# Shaping a nanobody against a RelE/ParE family toxin

The target is a bacterial RelE/ParE family toxin from a type II toxin-antitoxin system. Its binding site is mostly helical, with hydrophobic side chains set among acidic and basic ones.

Target sequence: MTSRVRFEDEADAEYRAAARWYEGRRTGLALEFFDAVDAAVRQIVDLPRAGAKVPRLPTSLPVRRIPVKRFPYHVVYLEESAAIRVLALAHDRRKPGYWKSRLP

Starting nanobody: EVQLVESGGGLVKPGGSLRLSCAASGFTFTPKLMAWFRQAPGKEREFVSAITVNGVTVYADSVKGRFTISRDNAKNSLYLQMNSLRAEDTAVYYCAASALFGGISSLKYWGQGTLVTVSS

The two are predicted to dock like this:
Amino acid sequence: MTSRVRFEDEADAEYRAAARWYEGRRTGLALEFFDAVDAAVRQIVDLPRAGAKVPRLPTSLPVRRIPVKRFPYHVVYLEESAAIRVLALAHDRRKPGYWKSRLP
Amino acid sequence: EVQLVESGGGLVKPGGSLRLSCAASGFTFTPKLMAWFRQAPGKEREFVSAITVNGVTVYADSVKGRFTISRDNAKNSLYLQMNSLRAEDTAVYYCAASALFGGISSLKYWGQGTLVTVSS
């Protein structure tokens, strides 16, 4: 059984908005963004603990973040027993922790 | 087993239109990314268009404004409406899909292609 990665609705909306914005900047830039996010997700699947731990959260909520190469984004994710939940595709200039309302 | 089968290719005059379809079977998930590629004789396969499960579309510059990609997520079907066709659009057109997640460089599933010939 392969690991399951699920984007929360808010994270999916962030992904969609970013992709549209980049494609508006330059034709084909969204394709590069898709590949960069895919690489980050594959790193999470291969090594769920590779991302930097987000501080000041309960030990029962091991939220981590991993950078999206070449783009000013991080994938913010929570490892659960059978799945990985992507809580946010967070732009580096967003307020740290703005996604905390998405926690269970 | 995952299968992608393209249809709708044929012979058309310059300025004409064709609609390509790609029927998918055997998926146990909805692919995040589906795409059309094409390959003209003697040339490398090239990107035509892609669409995400959430409706974000991307087009190669050479087809922008003339081609429209769409998908039916319930059926995992992919479509390409091709208008204002030109001789340089002559190619075998391939449907492709990602695994559950994936980018354009890691498309996993490919159809066998449908031939489009644009000739005066």
């Amino acid at each position: 059984m392969t690991s399951r990665v699920r984007f929360e609705d808010e994270a999916d909306a962030e992904y969609r908005a970013a992709a549209r914005w980049y494609e508006g900047r330059r034709t084909g830039l969204a394709l590069e963004f898709f590949d960069a996010v895919d690489a980050a997700v594959r790193q999470i699947v291969d090594l769920p603990r590779a991302g930097a731990k987000v501080p000041r959260l309960p030990t029962s909520l091991p939220v981590r973040r991993i950078p999206v190469k070449r783009f000013p984004y991080h994938v913010v994710y929570l490892e659960e027993s059978a799945a990985i939940r992507v809580l946010a595709l967070a732009h580096d200039r967003r307020k740290p922790g703005y996604w905390k309302s998405r926690l269970p | 087993e995952v299968q992608l089968v393209e249809s709708g290719g044929g012979l058309v005059k310059p300025g004409g239109s064709l609609r390509l379809s790609c029927a998918a079977s055997g998926f146990t998930f909805t692919p995040k990314l589906m795409a059309w590629f094409r390959q003209a004789p003697g040339k490398e396969r090239e990107f035509v268009s892609a669409i995400t499960v959430n409706g974000v579309t991307v087009y190669a510059d050479s087809v922008k404004g003339r081609f429209t990609i769409s998908r039916d997520n319930a059926k995992n079907s992919l479509y390409l409406q091709m208008n204002s066709l030109r001789a340089e659009d002559t190619a075998v057109y391939y449907c492709a899909a990602s695994a559950l997640f994936g980018g354009i460089s890691s498309l996993k599933y490919w159809g066998q292609g449908t031939l489009v010939t644009v000739s005066s």

All structures and binding effects described here are computed, and none has been measured. Residues are numbered sequentially along each chain, without an antibody numbering scheme.

At the start, the nanobody's CDR2 loop meets target D12, R16 and R20, while CDR3 hydrogen-bonds to target D35, D38 and R42. Several binder residues cover target L31 and F34. Every substitution is in the binder, and each mutant is built from and compared with the incumbent, the best design so far.

## 1. Position 32

Problem: Binder K32, in CDR1, only grazes target D12. What happens with K to L at position 32?

Solution: The mutant is far inferior by the score, and the starting design stays. No reliable pose emerges. The lysine's positive charge may matter near this acidic surface even without close contact.

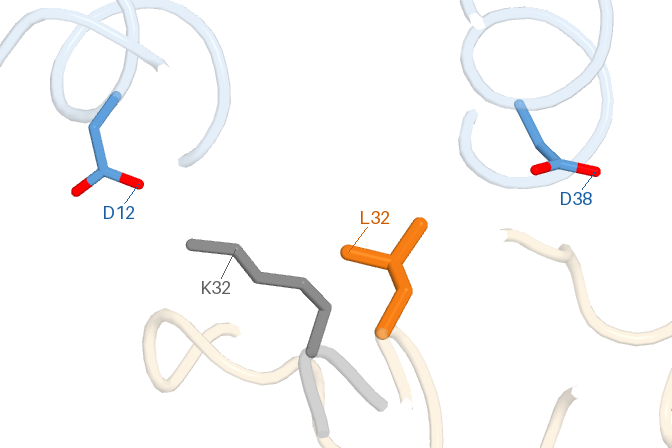
K to L at position 32, with the old side chain gray, the new one orange, and target D12 and D38 blue. In every panel, a dashed line is a polar contact in that particular model; the text goes by what most predictions agree on, which may be fewer bonds.

## 2. Positions 54 and 102

Problem: Binder N54, in CDR2, hydrogen-bonds to target D12 and rests against R16. In CDR3, the G102 backbone bonds to target D38. How does N to Y at position 54 fare together with G to V at position 102?

Solution: The calculation strongly disfavors the pair, and neither is kept. The complex cannot be modelled with confidence. Either larger side chain might crowd the interface, but their effects cannot be separated.

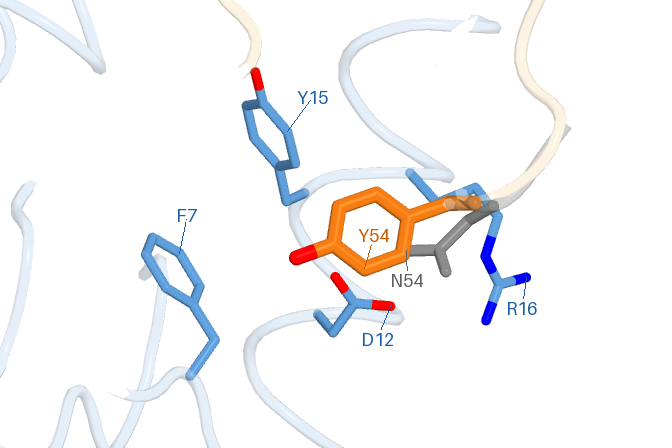
N to Y at position 54, laid onto the earlier pose, with target F7, D12, Y15 and R16.

## 3. Position 105

Problem: Binder S105, in CDR3, hydrogen-bonds to target D35 through both backbone and side chain. What follows from S to H at position 105?

Solution: Binding is predicted to be much weaker, so serine stays. There is no trustworthy pose to inspect, though a rigid ring may fit poorly beside D35.

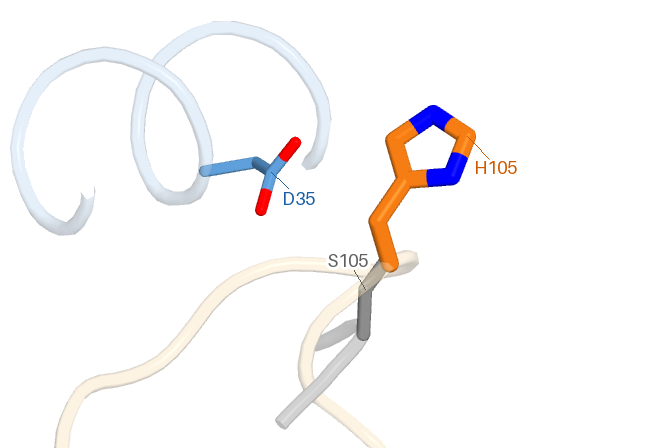
S to H at position 105, with target D35.

## 4. Position 105

Problem: Given the same bonds between binder S105 and target D35, what does S to G at position 105 do?

Solution: This mutant is inferior by the score and is dropped. The backbone bond survives, but the side-chain bond disappears. Glycine offers D35 no side-chain contact in exchange and may also loosen the loop.

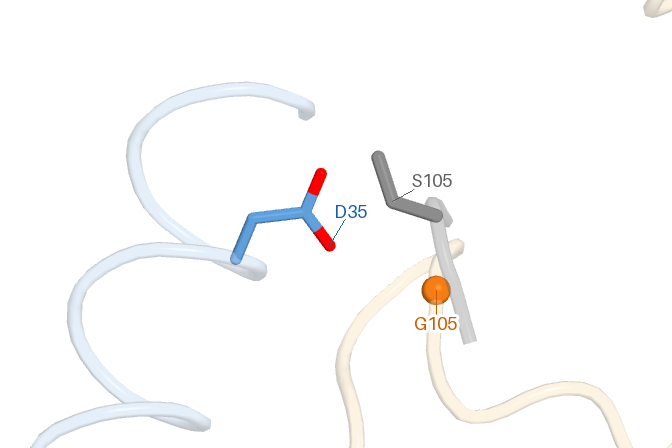
S to G at position 105, with target D35.

## 5. Position 58

Problem: Binder V58, in CDR2, lies against target E23 and L31. What is the effect of V to A at position 58?

Solution: The calculation disfavors it, and valine remains. The pose shifts, bringing A58 against target F34. Binder K32 gains a salt bridge to target D38 but nears the like-charged R42, and binder D61 loses its bond to target T27. Valine's bulk probably helps seat the nanobody.

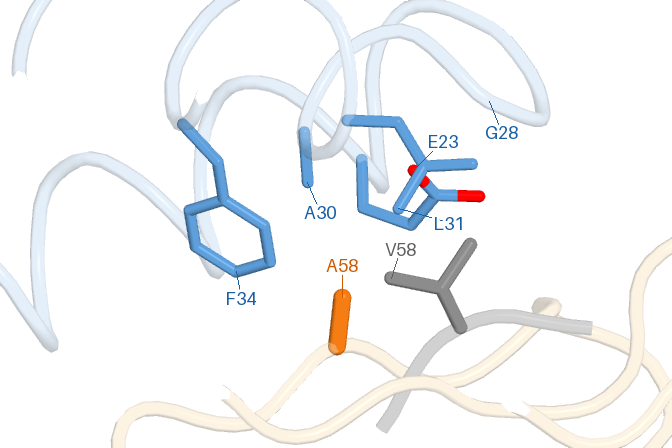
V to A at position 58, with target E23, A30, L31 and F34.

## 6. Position 32

Problem: Binder K32 makes only marginal contact with target D12. How does K to H at position 32 compare?

Solution: The mutant is predicted to bind far more weakly, and the incumbent stands. Its placement is uncertain. Histidine is polar but mostly uncharged at neutral pH, so this result, like that for leucine, suggests a role for lysine's charge or reach.

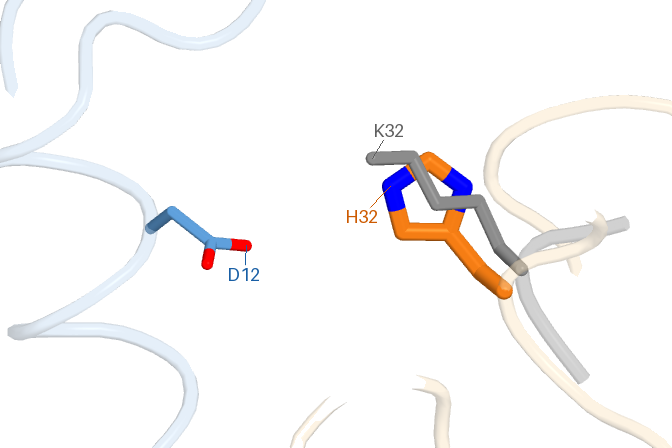
K to H at position 32, with target D12.

## 7. Position 33

Problem: Binder L33, in CDR1, sits against target F34. What comes of L to Y at position 33?

Solution: Tyrosine is strongly disfavored by the calculation and is not adopted. No dependable pose results. The space beside F34 may be too tight for a larger ring with a polar tip.

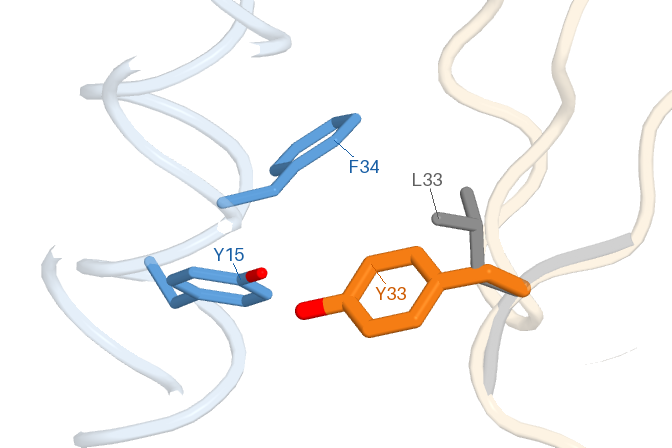
L to Y at position 33, laid onto the earlier pose, with target Y15 and F34.

## 8. Position 100

Problem: Binder L100, in CDR3, has no consistent target contact. What happens with L to F at position 100?

Solution: The mutant is predicted to bind more tightly and becomes the incumbent. F100 lies against target T2 and V5. Its broad ring appears to cover surface near the target's N-terminus that leucine does not engage.

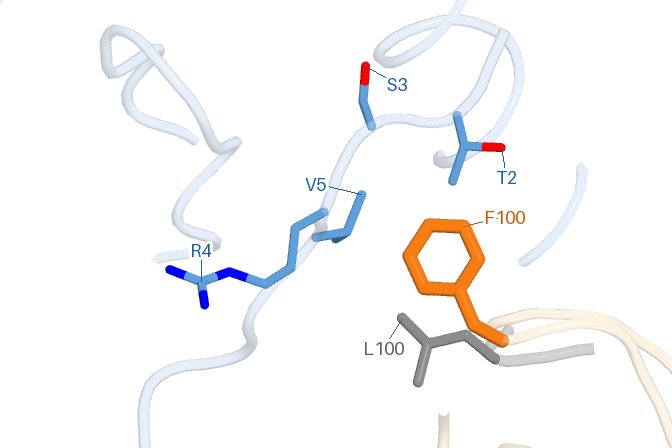
L to F at position 100, with target T2, S3, R4 and V5.

## 9. Position 103

Problem: Binder G103, in CDR3, brushes target F34, D35 and D38. How does G to K at position 103 fare?

Solution: It is inferior by the score, so glycine stays. K103 leans on target D35 without forming a salt bridge, and the pose shifts. CDR2 gains backbone bonds to target R16, but binder V56 parts from target R20 and binder V58 from target L31. Making room for lysine probably displaces the nanobody.

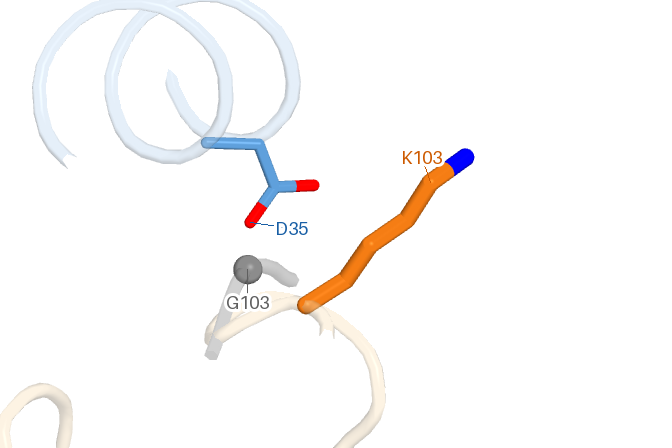
G to K at position 103, with target D35 and the old binder laid onto the new pose.

## 10. Position 104

Problem: Binder I104, in CDR3, touches target L31 and bonds through its backbone to D35. What does I to L at position 104 do?

Solution: Predicted binding is much weaker, and the substitution is discarded. L104 keeps both interactions, while binder F100 loses contact with target V5. The contacts do not explain so large a drop.

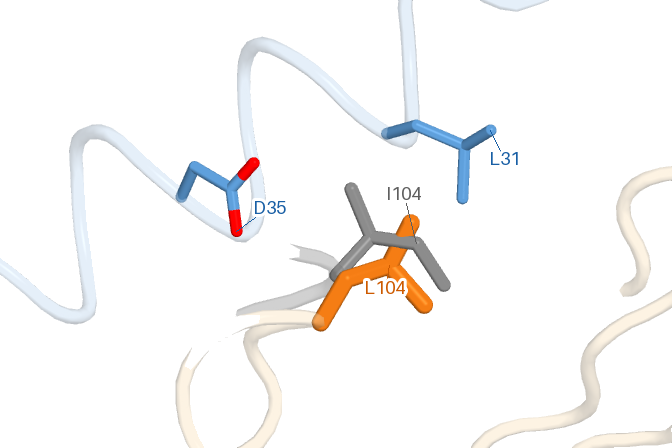
I to L at position 104, with target L31 and D35.

## 11. Position 100

Problem: Binder F100 rests on target T2 and V5. What follows from F to T at position 100?

Solution: The calculation heavily disfavors threonine, leaving the incumbent unchanged. No convincing pose is found. A small polar side chain probably cannot cover the surface that the ring reaches.

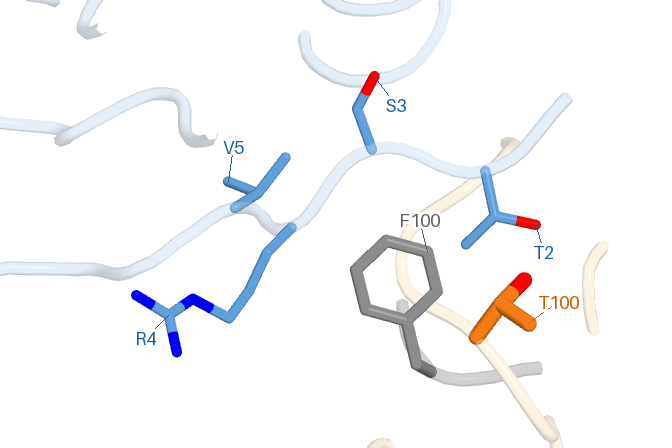
F to T at position 100, laid onto the earlier pose, with target T2, S3, R4 and V5.

## 12. Positions 53 and 104

Problem: Binder V53, in CDR2, has no stable target contact, while I104 meets target L31 and D35. What comes of V to Y at position 53 together with I to F at position 104?

Solution: The mutant is superior by the score, and both substitutions carry forward. Y53 hydrogen-bonds to target D12, and F104 preserves the isoleucine's contacts. Elsewhere, binder G55 gains a backbone bond to target R20, while binder S106 loses its bond to target D38. The new bond to D12 may help, but this mutant cannot assign credit to either substitution.

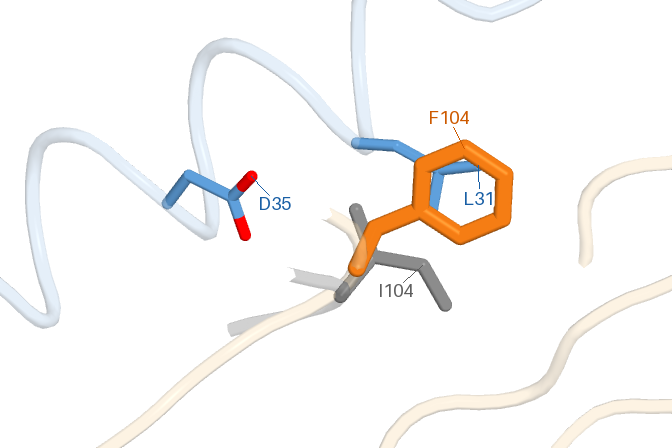
I to F at position 104, with target L31 and D35.

## 13. Position 53

Problem: Binder Y53 hydrogen-bonds to target D12. What is the effect of Y to R at position 53?

Solution: The mutant is predicted to bind more weakly, so tyrosine stays. Although opposite in charge to D12, R53 finds no lasting partner, and binder G55 loses its bond to target R20. A rigid ring may position a hydrogen-bond donor better than a flexible chain does.

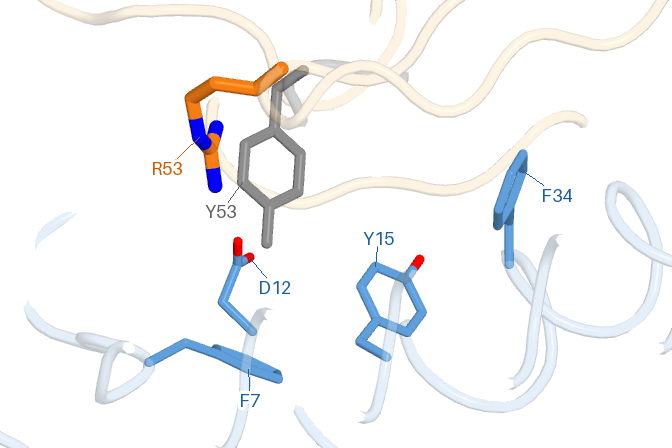
Y to R at position 53, with target F7, D12, Y15 and F34.

## 14. Position 52

Problem: Binder T52, in CDR2, touches target F34. How does T to L at position 52 compare?

Solution: The calculation favors this mutant, making it the incumbent. L52 contacts both Y15 and F34 of the target, and binder V56 and V58 also settle against F34, though some CDR1 contacts are lost. A larger nonpolar side chain likely suits this aromatic patch better than threonine does.

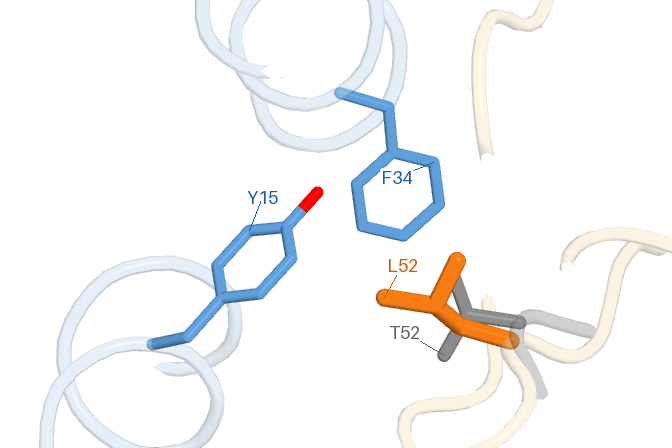
T to L at position 52, with target Y15 and F34.

## 15. Position 105

Problem: Binder S105 still bonds to target D35 through backbone and side chain. What happens with S to M at position 105?

Solution: The two designs are about level by the score, and serine is retained. M105 keeps the backbone bond and lays its side chain against D35. That packing may make up for the lost hydroxyl bond.

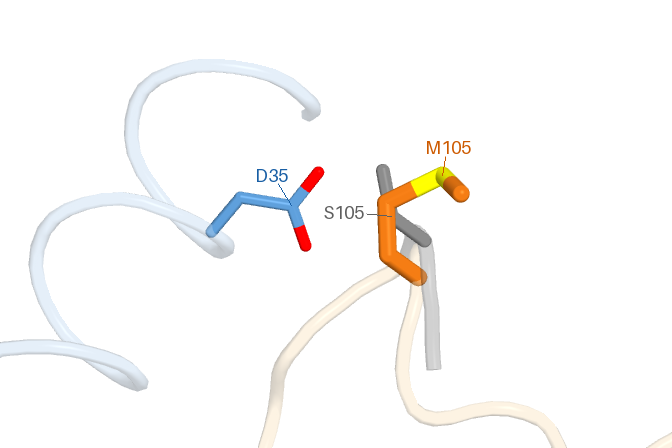
S to M at position 105, with target D35.

## 16. Position 102

Problem: Binder G102 makes a backbone hydrogen bond to target D38. What does G to S at position 102 do?

Solution: Predicted binding is essentially unchanged, so glycine stays. S102 keeps that bond and adds others to target Y15 and the backbone of target F34. The cost of stripping water from the hydroxyl may cancel their benefit.

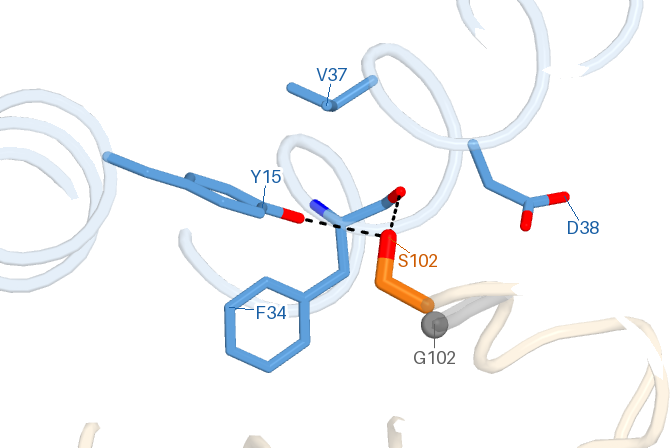
G to S at position 102, with target Y15, F34, V37 and D38.

## 17. Position 53

Problem: Binder Y53 now both presses against target D12 and hydrogen-bonds to it. How does Y to T at position 53 fare?

Solution: The mutant is far inferior by the score and is set aside. T53 makes no consistent contact, and binder F100 loses touch with target V41 and R42. Threonine is probably too short to reach D12.

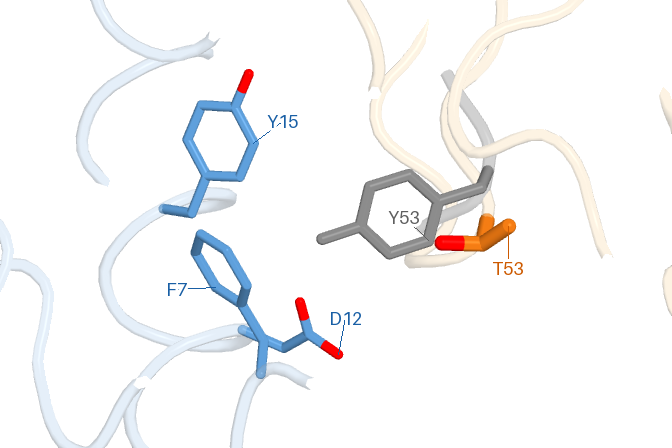
Y to T at position 53, with target F7, D12 and Y15.

## 18. Position 104

Problem: Binder F104 lies against target L31, with its backbone bonded to D35. What follows from F to Q at position 104?

Solution: Glutamine is disfavored by the calculation, and phenylalanine remains. Both interactions persist, and binder S106 regains its bond to target D38, so the contacts alone give no clear reason. A polar amide may be a poorer partner for L31.

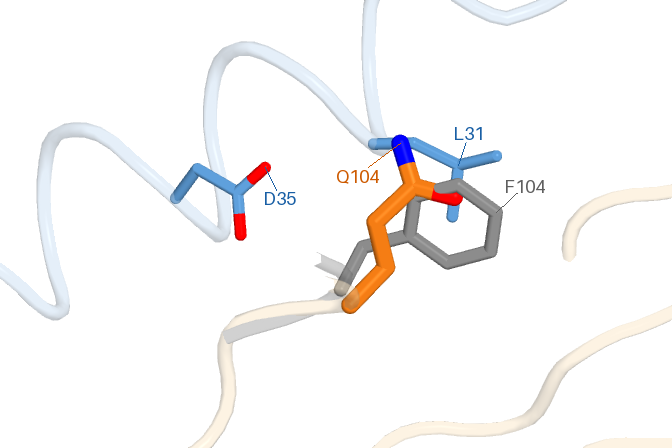
F to Q at position 104, with target L31 and D35.

## The resulting design and its lessons

The best design combines T to L at position 52, V to Y at position 53, L to F at position 100 and I to F at position 104. It is far superior to the start by the score, and its interface is predicted with confidence.

Final nanobody: EVQLVESGGGLVKPGGSLRLSCAASGFTFTPKLMAWFRQAPGKEREFVSAILYNGVTVYADSVKGRFTISRDNAKNSLYLQMNSLRAEDTAVYYCAASAFFGGFSSLKYWGQGTLVTVSS

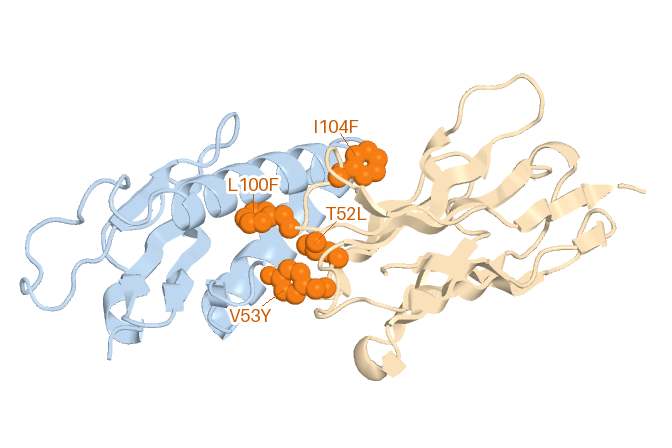
The final complex, with the target pale blue, the binder pale orange and the side chains that differ from the start as orange spheres.

The predictions favor nonpolar cover for target Y15, L31 and F34, supplied by binder L33, F47, L52, V56, V58 and F104. They also favor a large aromatic residue at binder position 100, which joins F101 against the target's N-terminus and the helix around V41.

Among polar contacts, tyrosine at binder position 53 is preferred over arginine or threonine as a partner for target D12. The CDR3 backbone from positions 101 to 105 bonds to target D35 and D38, while framework residues D61 and K64 bond to target T27. Glycine or serine suits binder position 102, and serine or methionine suits 105.

The calculations argue against replacing binder K32 with leucine or histidine, shrinking V58 or F100, or introducing tyrosine at 33, lysine at 103, leucine or glutamine at 104, or histidine or glycine at 105. Overall, they favor well-fitted hydrophobic side chains around an undisturbed CDR3 backbone over extra positive charge near the target's acidic residues.